# A helical minibinder on a Rap1a/Tai family immunity protein

The surface covered here is mostly helical, with a greasy strip along its middle and polar loops at its edges. It belongs to a Rap1a/Tai family immunity protein from Rhodobacterales, and the binder is a minibinder of 85 residues. The structures and binding effects described below are plausible, but they are all computed; none has been measured.

Target sequence: MKHLVLATILTSSAGVVSAQSLDGNALWEVCSSTVRSDEAFCSGYVFGVNDGGMYTALAAQQNVEGSSLQETMRAVTDVLGYCTPNTVNSVQMVDVFVAYLKENPELRHIPAQILFTNALTEAFPCE

Starting binder sequence: NELKEEYKESKEEAKELLKEVVEEKGLDPDEEYDDFDDMLEGADEDFEAAAAADDDDDFESILNIISASLKLNNILALIQVIKNR

Modelled complex:
């Protein structure tokens, strides 16, 4: 009975380890690499999280009253949690994310999409 | 390349869609076109950065054109959301 409970706990721990595959450690290793495929993965991850967040926030606006571009975009950024100036491109977002990972090694165990959002919120807070 | 051609076509699509939406929804054209121009300027800056680097750094040029395309797609999606309301 006790050995089965112990084996179950170890199996559950293995499942938690598999969930950590895209944390700040994984992204720091890939984003700090000079290998072209790692650079492409890093950029693609950042572009994807930002674009996916934007789409999700936009989809939430489908049934909301409001009619102007500015009003709708403000509602989008309120959901997104960060407000990037129009002149910031996705390459700069990569640099912001990588700098955040470099400066905060104690946080790298957190899922990478959370770290990305926190990095962008810190760099580009909404007023 | 093909991404640059698609960017230009999508930009014209966004302009036509906004014109339609402003008329259909009775929006203030002065405010909406000004906001659109500001957002489009950001996307165009990324596009021009890609064009300027085209000869010597194809990886950086690719990243910049993708960034421009993503910004333009977000503008299109924003206008489409307003149209669908």
């Amino acid at each position: 009975m006790k050995h089965l409970v112990l084996a179950t706990i170890l199996t559950s721990s293995a499942g938690v380890v598999s969930a950590q595959s895209l944390d700040g450690n994984a992204l720091w290793e890939v984003c700090s690499s000079t290998v072209r495929s790692d650079e492409a993965f890093c950029s693609g991850y950042v572009f994807g999280v930002n674009d996916g967040g934007m789409y999700t926030a936009l989809a939430a606006q489908q049934n909301v009253e409001g009619s102007s571009l500015q009003e709708t975009m403000r509602a989008v950024t309120d959901v997104l949690g960060y407000c990037t100036p129009n002149t910031v491109n996705s390459v700069q977002m990569v640099d912001v994310f990588v700098a955040y990972l470099k400066e905060n090694p104690e946080l790298r165990h957190i899922p990478a999409q959370i770290l990305f959002t926190n990095a962008l919120t810190e760099a580009f807070p909404c007023e | 390349n093909e991404l640059k051609e698609e960017y230009k076509e999508s930009k014209e699509e966004a302009k036509e869609l906004l014109k339609e939406v402003v008329e259909e929804k009775g929006l203030d054209p002065d405010e909406e076109y000004d906001d659109f121009d500001d957002m489009l300027e950001g996307a165009d800056e990324d596009f021009e950065a890609a064009a300027a680097a085209d000869d010597d750094d194809d990886f950086e040029s690719i990243l910049n054109i993708i960034s421009a395309s993503l910004k333009l797609n977000n503008i299109l999606a924003l206008i489409q959301v307003i149209k669908n309301r």

On the target, the greasy strip includes Phe47, Met54, Tyr55, Leu58, Leu69, Met73 and Val76. Around it lie Arg36 and Glu39 on one helix, a loop running from Gln61 to Ser68, and a second loop from Asn86 to Asn89 that leads into Ser90 and Val91. A binder has to fill the greasy part while satisfying the polar rim. Each variant below is compared with the best design so far, which at first is the starting design.

1. The first variant makes one change, E32V, on binder helix 2. Its predicted effect is negative, so the starting design stays the best so far. Glu32 packs on target Ser68, and its side chain hydrogen-bonds to the backbone of target Leu69. Val32 only grazes Leu69. The likely reason is that valine cannot form the hydrogen bond that the acid makes.

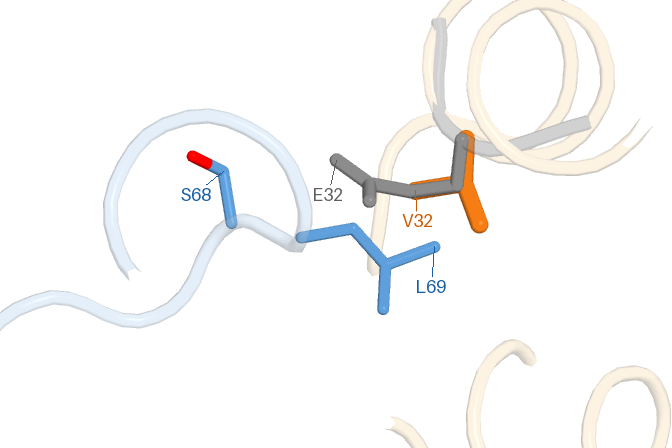
Close-up of E32V, with the old side chain gray, the new one orange, and target residues Ser68 and Leu69 blue. Here and below, any dashes link polar atoms that lie close in one sampled model; the description keeps to bonds found in a majority of the models.

2. Next comes M39I, also on helix 2. The calculation disfavors it, and the starting design is kept. Met39 packs on target Leu69, whereas Ile39 makes only slight contact with Leu69 and Asn86. Both side chains are greasy, so the difference probably lies in shape: the long, flexible methionine seems to cover Leu69 better than the branched isoleucine.

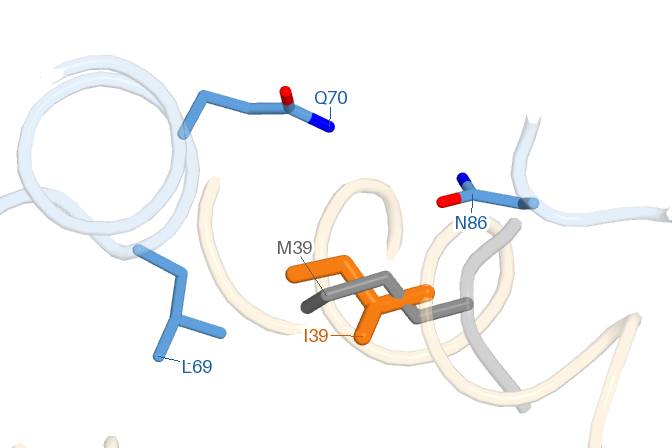
Close-up of M39I beside target residues Leu69, Gln70 and Asn86.

3. Position 32 changes again, this time to a larger greasy residue: E32L. This too is disfavored by the calculation, and the starting design remains the reference. Leu32 does pack on target Leu69, but the contact with Ser68 and the hydrogen bond to the Leu69 backbone are gone. Greasy contact apparently does not make up for the lost polar one.

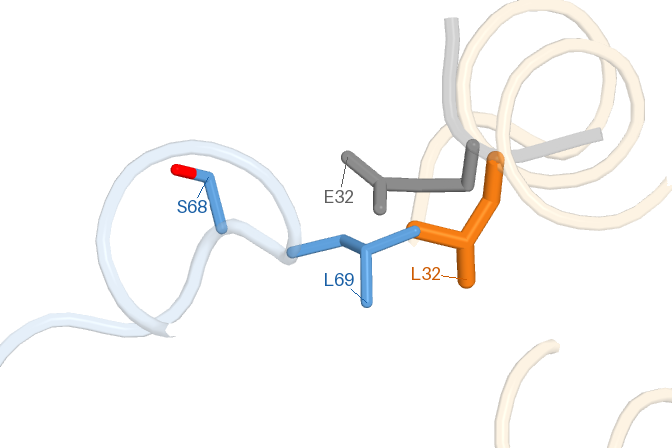
Close-up of E32L beside target residues Ser68 and Leu69.

4. Four changes arrive together: E32H on helix 2, A77I and V81Q on helix 3, and R85Q at the very end of the chain. The predicted effect is negative, and the starting design is kept. His32 keeps Ser68 but not the Leu69 hydrogen bond. Ile77 gains packing on target Leu58, and the Gln81 side chain hydrogen-bonds to the backbones of Leu58 and Gln61. Arg85, however, had hydrogen bonds to Thr72 and to the backbones of Gln61, Val64 and Gly66, and Gln85 has none of them. That loss may weigh most, but the changes cannot be separated.

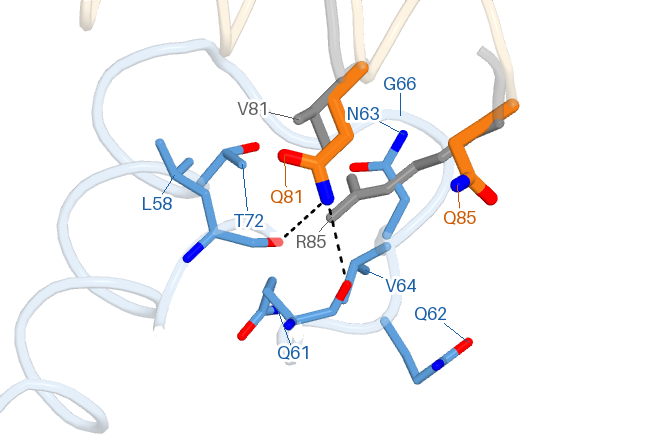
Close-up of V81Q and R85Q beside target residues including Leu58, Gln61, Val64, Gly66 and Thr72.

5. A single change on helix 3 follows: N74F. Its predicted effect is positive, and this variant becomes the best design so far. Asn74 packs on target Met54 alone, while Phe74 reaches Met54, Leu58, Met73 and Val76. A few neighboring contacts drop out, including Leu70 on Asp51. The simplest reading is that a large greasy ring suits a greasy patch better than a small polar side chain does.

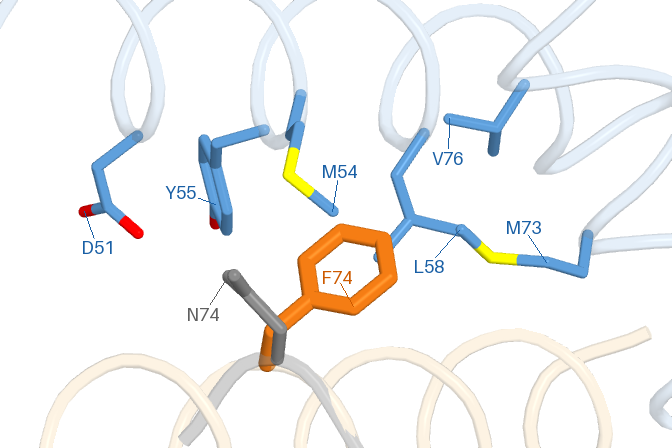
Close-up of N74F beside target residues including Met54, Leu58, Met73 and Val76.

6. This variant combines D38E and G42D on helix 2 with L63I and A77N on helix 3. The calculation disfavors the set, so the N74F design is retained. Asp42 gains packing on target Asn86, and Asn77 adds a hydrogen bond to Tyr55. Against that, Ile63 no longer packs on Val91 as Leu63 did, and Lys71 loses its hydrogen bond to the Asn86 backbone. The losses may outweigh the gains, though no single change can be blamed.

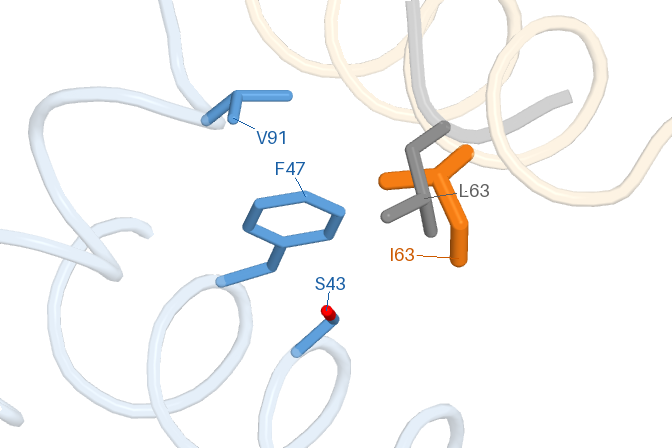
Close-up of L63I beside target residues Ser43, Phe47 and Val91.

7. E32D and E45R on helix 2 are joined by F74V on helix 3. The predicted effect is strongly negative, and the N74F design stays in place. Asp32, one carbon shorter than glutamate, only grazes target Ser68 and Leu69. Arg45 still packs on Thr87. Val74 keeps Met54 and Met73 but loses Leu58 and Val76, as might be expected of a much smaller side chain. How much each change contributes is unknown.

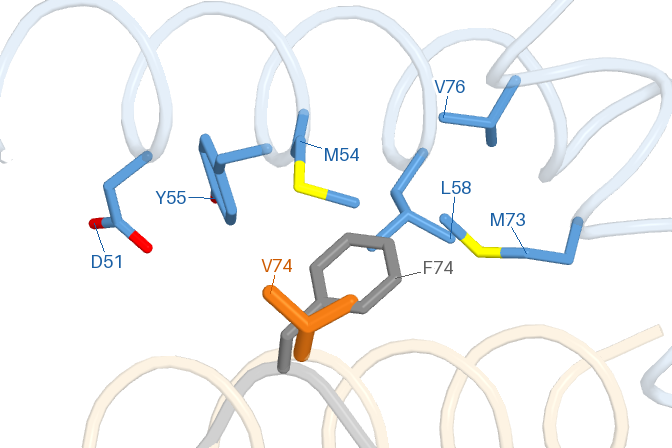
Close-up of F74V beside target residues including Met54, Leu58, Met73 and Val76.

8. Here L18M on helix 1 is combined with F59Y, I66Q and A77L on helix 3. The set is disfavored, and the N74F design is kept. Tyr59 keeps the packing of Phe59 on target Arg36, Glu39 and Ala40, and adds hydrogen bonds to Ser43 and to the backbones of Glu39 and Ala40. Met18, Gln66 and Leu77 hold their predecessors' contacts. Elsewhere, Lys71 no longer packs on Asn89, nor Phe74 on Val76. These modest losses do not clearly explain the result.

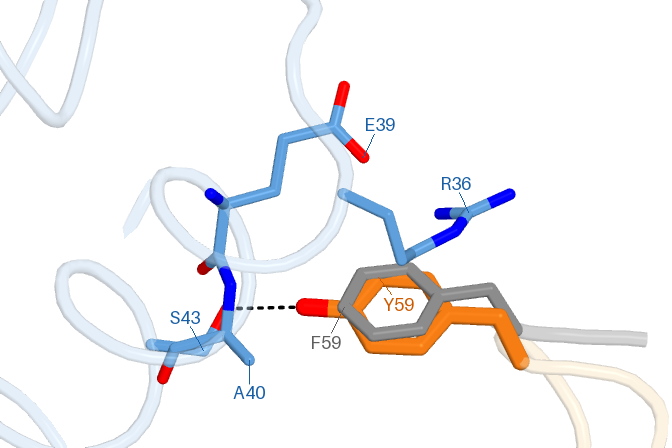
Close-up of F59Y beside target residues Arg36, Glu39, Ala40 and Ser43.

9. All four changes in this variant sit on helix 3: E60L, N64Y, I79L and V81F. The calculation favors the combination, which becomes the best design so far. Leu60 now packs on target Val91, where Glu60 barely reached it. Tyr64 trades a hydrogen bond to Asn89 for packing on both Asn89 and Val91. Leu79 packs on Leu69, and Phe81 keeps Leu58 but gives up Gln62. Added greasy contact is a reasonable explanation for the set as a whole, not for any one member.

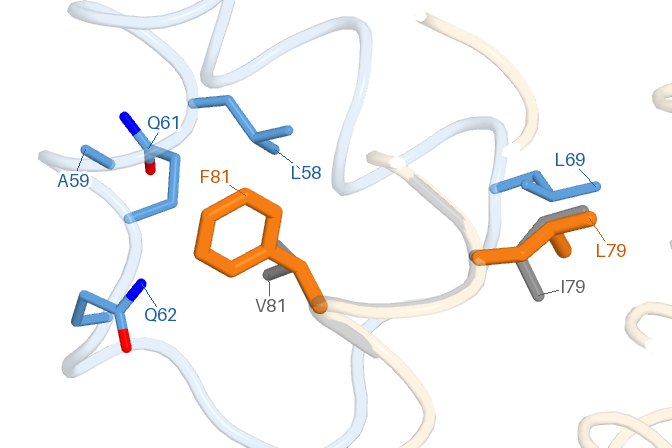
Close-up of I79L and V81F beside target residues including Leu58, Gln61, Gln62 and Leu69.

10. Helix 2 takes F36I, while helix 3 takes F59Q, Y64N and F74W. The predicted effect is strongly negative, so the four-change design from the previous variant carries on. Ile36 gains packing on target Leu69. Gln59, however, holds only Arg36 of the three residues Phe59 covered, and Asn64 barely meets Asn89 and Val91. Trp74 swaps Met73 for Val76. Replacing two aromatic rings with smaller polar side chains probably costs greasy contact, although the four effects are mixed.

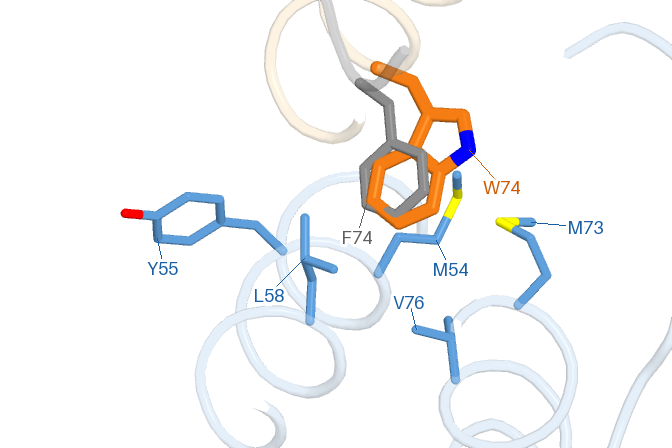
Close-up of F74W beside target residues including Met54, Tyr55, Leu58, Met73 and Val76.

11. One change on helix 3 is tried alone: L70Q. It is disfavored by the calculation and is not carried forward. Leu70 packs on target Phe47, while Gln70 packs on Asp51 instead. Asp46 gains hydrogen bonds to Ser90 but loses its packing on Asn89, and Phe59 and Leu63 each lose a contact. A polar side chain giving up a greasy neighbor is a plausible cause.

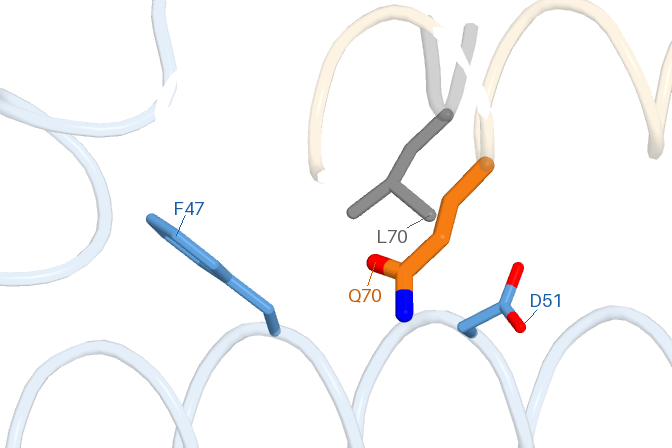
Close-up of L70Q beside target residues Phe47 and Asp51.

12. The changes are L18W on helix 1, D38V on helix 2 and F74L on helix 3. Together they have a strongly negative predicted effect, and the best design so far does not change. Trp18 and Val38 both gain packing, on target Leu69 and Asn86 respectively. Leu74 loses Leu58 and Met73, though its backbone now hydrogen-bonds to Tyr55. The smaller side chain at 74 may matter, but the trio cannot be untangled.

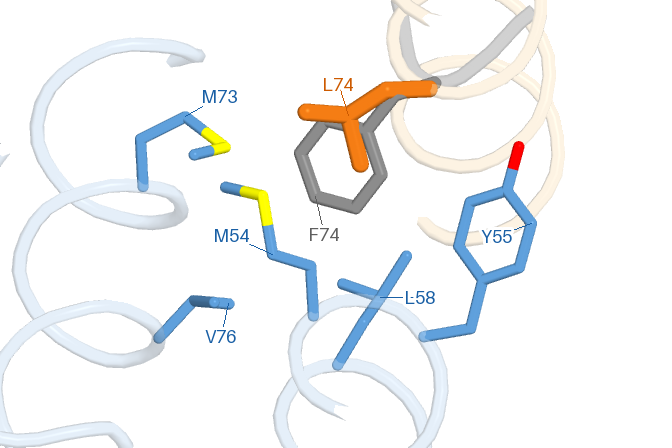
Close-up of F74L beside target residues including Met54, Tyr55, Leu58 and Met73.

13. This set is D46T on helix 2 with K71H, F74Y and I82N on helix 3. The calculation disfavors it heavily, and the best design so far is unchanged. The model does not settle on a reliable placement for this binder, so its new contacts cannot be read. What is at stake is clear from the old ones: Lys71's hydrogen bonds to the backbones of target Asn86 and Val88, and the greasy contacts of Phe74 and Ile82.

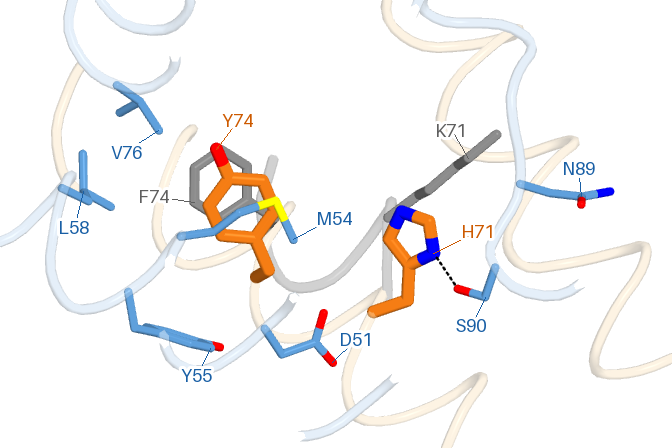
Close-up of K71H and F74Y beside target residues including Met54, Tyr55, Leu58 and Asn89.

14. L18F, on helix 1, is tested by itself. Its predicted effect is strongly negative, and it is dropped. Locally this looks odd, because Leu18 barely meets target Leu69 while Phe18 packs on it. Farther away, Phe59 loses Arg36 and Glu39, and Asp46 exchanges packing on Asn89 for hydrogen bonds to Ser90. The larger ring may shift the binder slightly, but the contacts do not account for so large a drop.

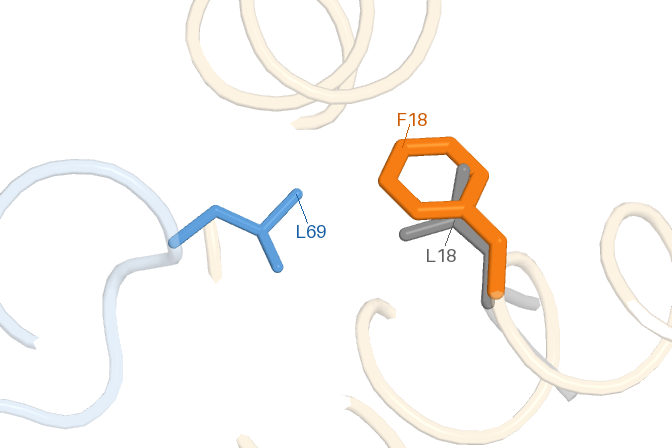
Close-up of L18F beside target residue Leu69.

15. E48D on helix 2, L70Q on helix 3 and R85N at the chain's end are made together. The predicted effect is positive, and this variant becomes the best design so far. Gln70 now packs on both target Phe47 and Asp51, whereas in the lone L70Q variant it lost Phe47. Asn85 gives up Arg85's contacts with Val64, but Phe81 packs there instead. Residue 48 has no steady contact with the target in either form. Which change helps, or whether they need each other, is unresolved.

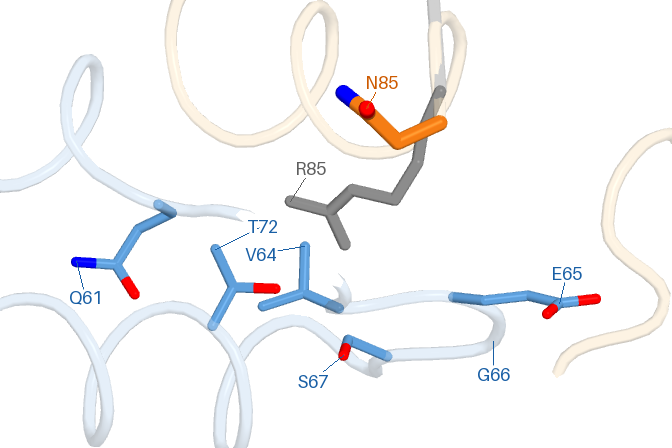
Close-up of R85N beside target residues including Gln61, Val64, Glu65 and Thr72.

16. Four helix 3 changes follow: Q70N, F74W, L78V and L79F. The calculation disfavors them as a group, and the previous variant remains the best so far. Asn70 hydrogen-bonds to target Asp51 but loses Phe47. Trp74 keeps every contact of Phe74, and Phe79 still packs on Leu69. Val78, smaller than leucine, no longer reaches Leu58. The lost greasy contacts at 70 and 78 are possible reasons, not proven ones.

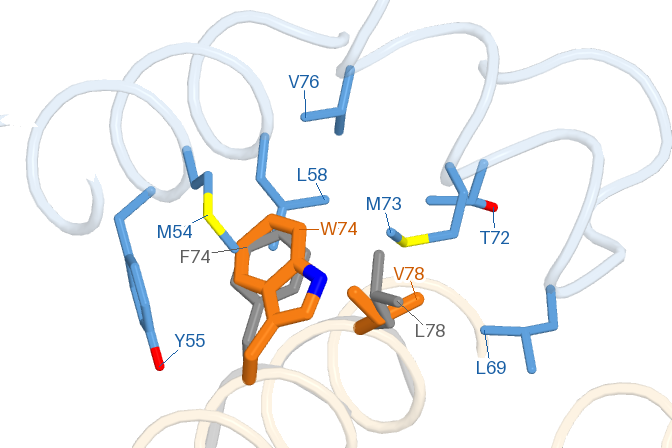
Close-up of F74W and L78V beside target residues including Met54, Leu58, Leu69 and Thr72.

17. D38E, on helix 2, lengthens an acid by one carbon. Its predicted effect is negative, and Asp38 is kept. Both versions barely meet target Asn86, and the only other difference is that Leu78 stops packing on Thr72. The contacts offer no convincing explanation.

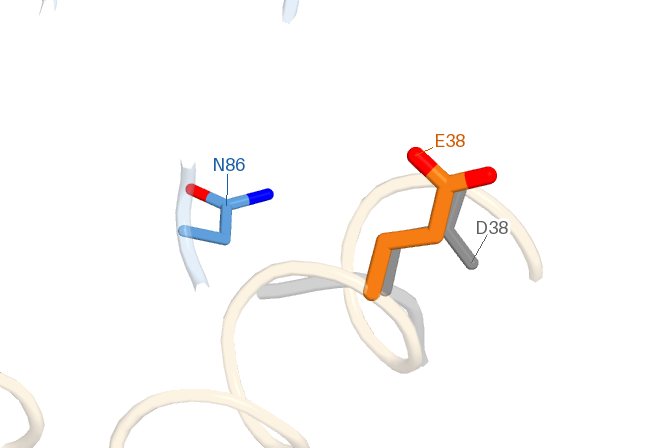
Close-up of D38E beside target residue Asn86.

18. E45Q, on helix 2, removes a negative charge. The calculation disfavors it, so Glu45 stays. Glu45 only brushes target Thr87, and Gln45 only brushes Asn86 and Asn89. Asp46 gains hydrogen bonds to Ser90 but loses Asn89, while Phe59 loses Arg36 and Glu39. Those Phe59 losses may contribute, though why this change would cause them is unclear.

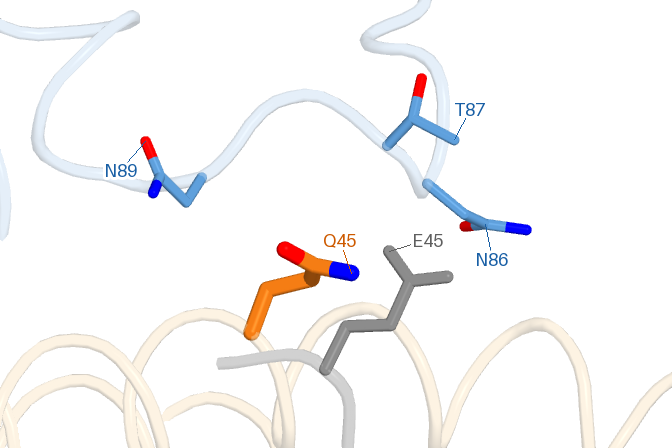
Close-up of E45Q beside target residues Asn86, Thr87 and Asn89.

The best design overall is therefore variant 15, which builds on variants 5 and 9. Its predicted binding is far better than that of the starting design.

Best binder sequence: NELKEEYKESKEEAKELLKEVVEEKGLDPDEEYDDFDDMLEGADEDFDAAAAADDDDDFLSILYIISASQKLNFILALLQFIKNN

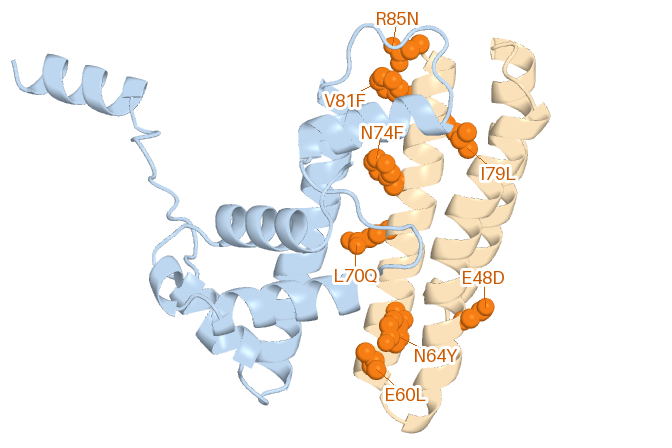
The whole complex, with the target pale blue, the binder pale orange, and the side chains that differ from the start shown as orange spheres.

What does this target want from a binder? The predictions favor a helix 3 that is greasy and well filled. Position 74 has the clearest lesson: phenylalanine beats asparagine on its own, covering target Met54, Leu58, Met73 and Val76. Valine, leucine, tyrosine and tryptophan appear there only in disfavored combinations, so they are doubtful rather than excluded. Leu60, Tyr64, Leu79 and Phe81 are favored as a group, and Phe59, Leu63, Leu78 and Ile82 complete the greasy contact.

The rim needs polar side chains in particular places. Glu32 suits target Ser68 and the Leu69 backbone; valine and leucine each fail there alone, and aspartate and histidine appear only in disfavored sets. Lys71 serves the backbones of Asn86 and Val88. Asp38 and Glu45 are also best left alone, even though their contacts are slight.

Methionine is preferred to isoleucine at 39, and leucine to phenylalanine at 18, where extra bulk is a risk despite better local packing. Gln70 is favored only alongside Asp48 and Asn85, so it should not be treated as an improvement by itself. Above all, the predictions advise against trading greasy contacts on helix 3 for small or polar side chains, and against judging a change by its nearest contact alone. Whether any of these designs really binds remains unknown.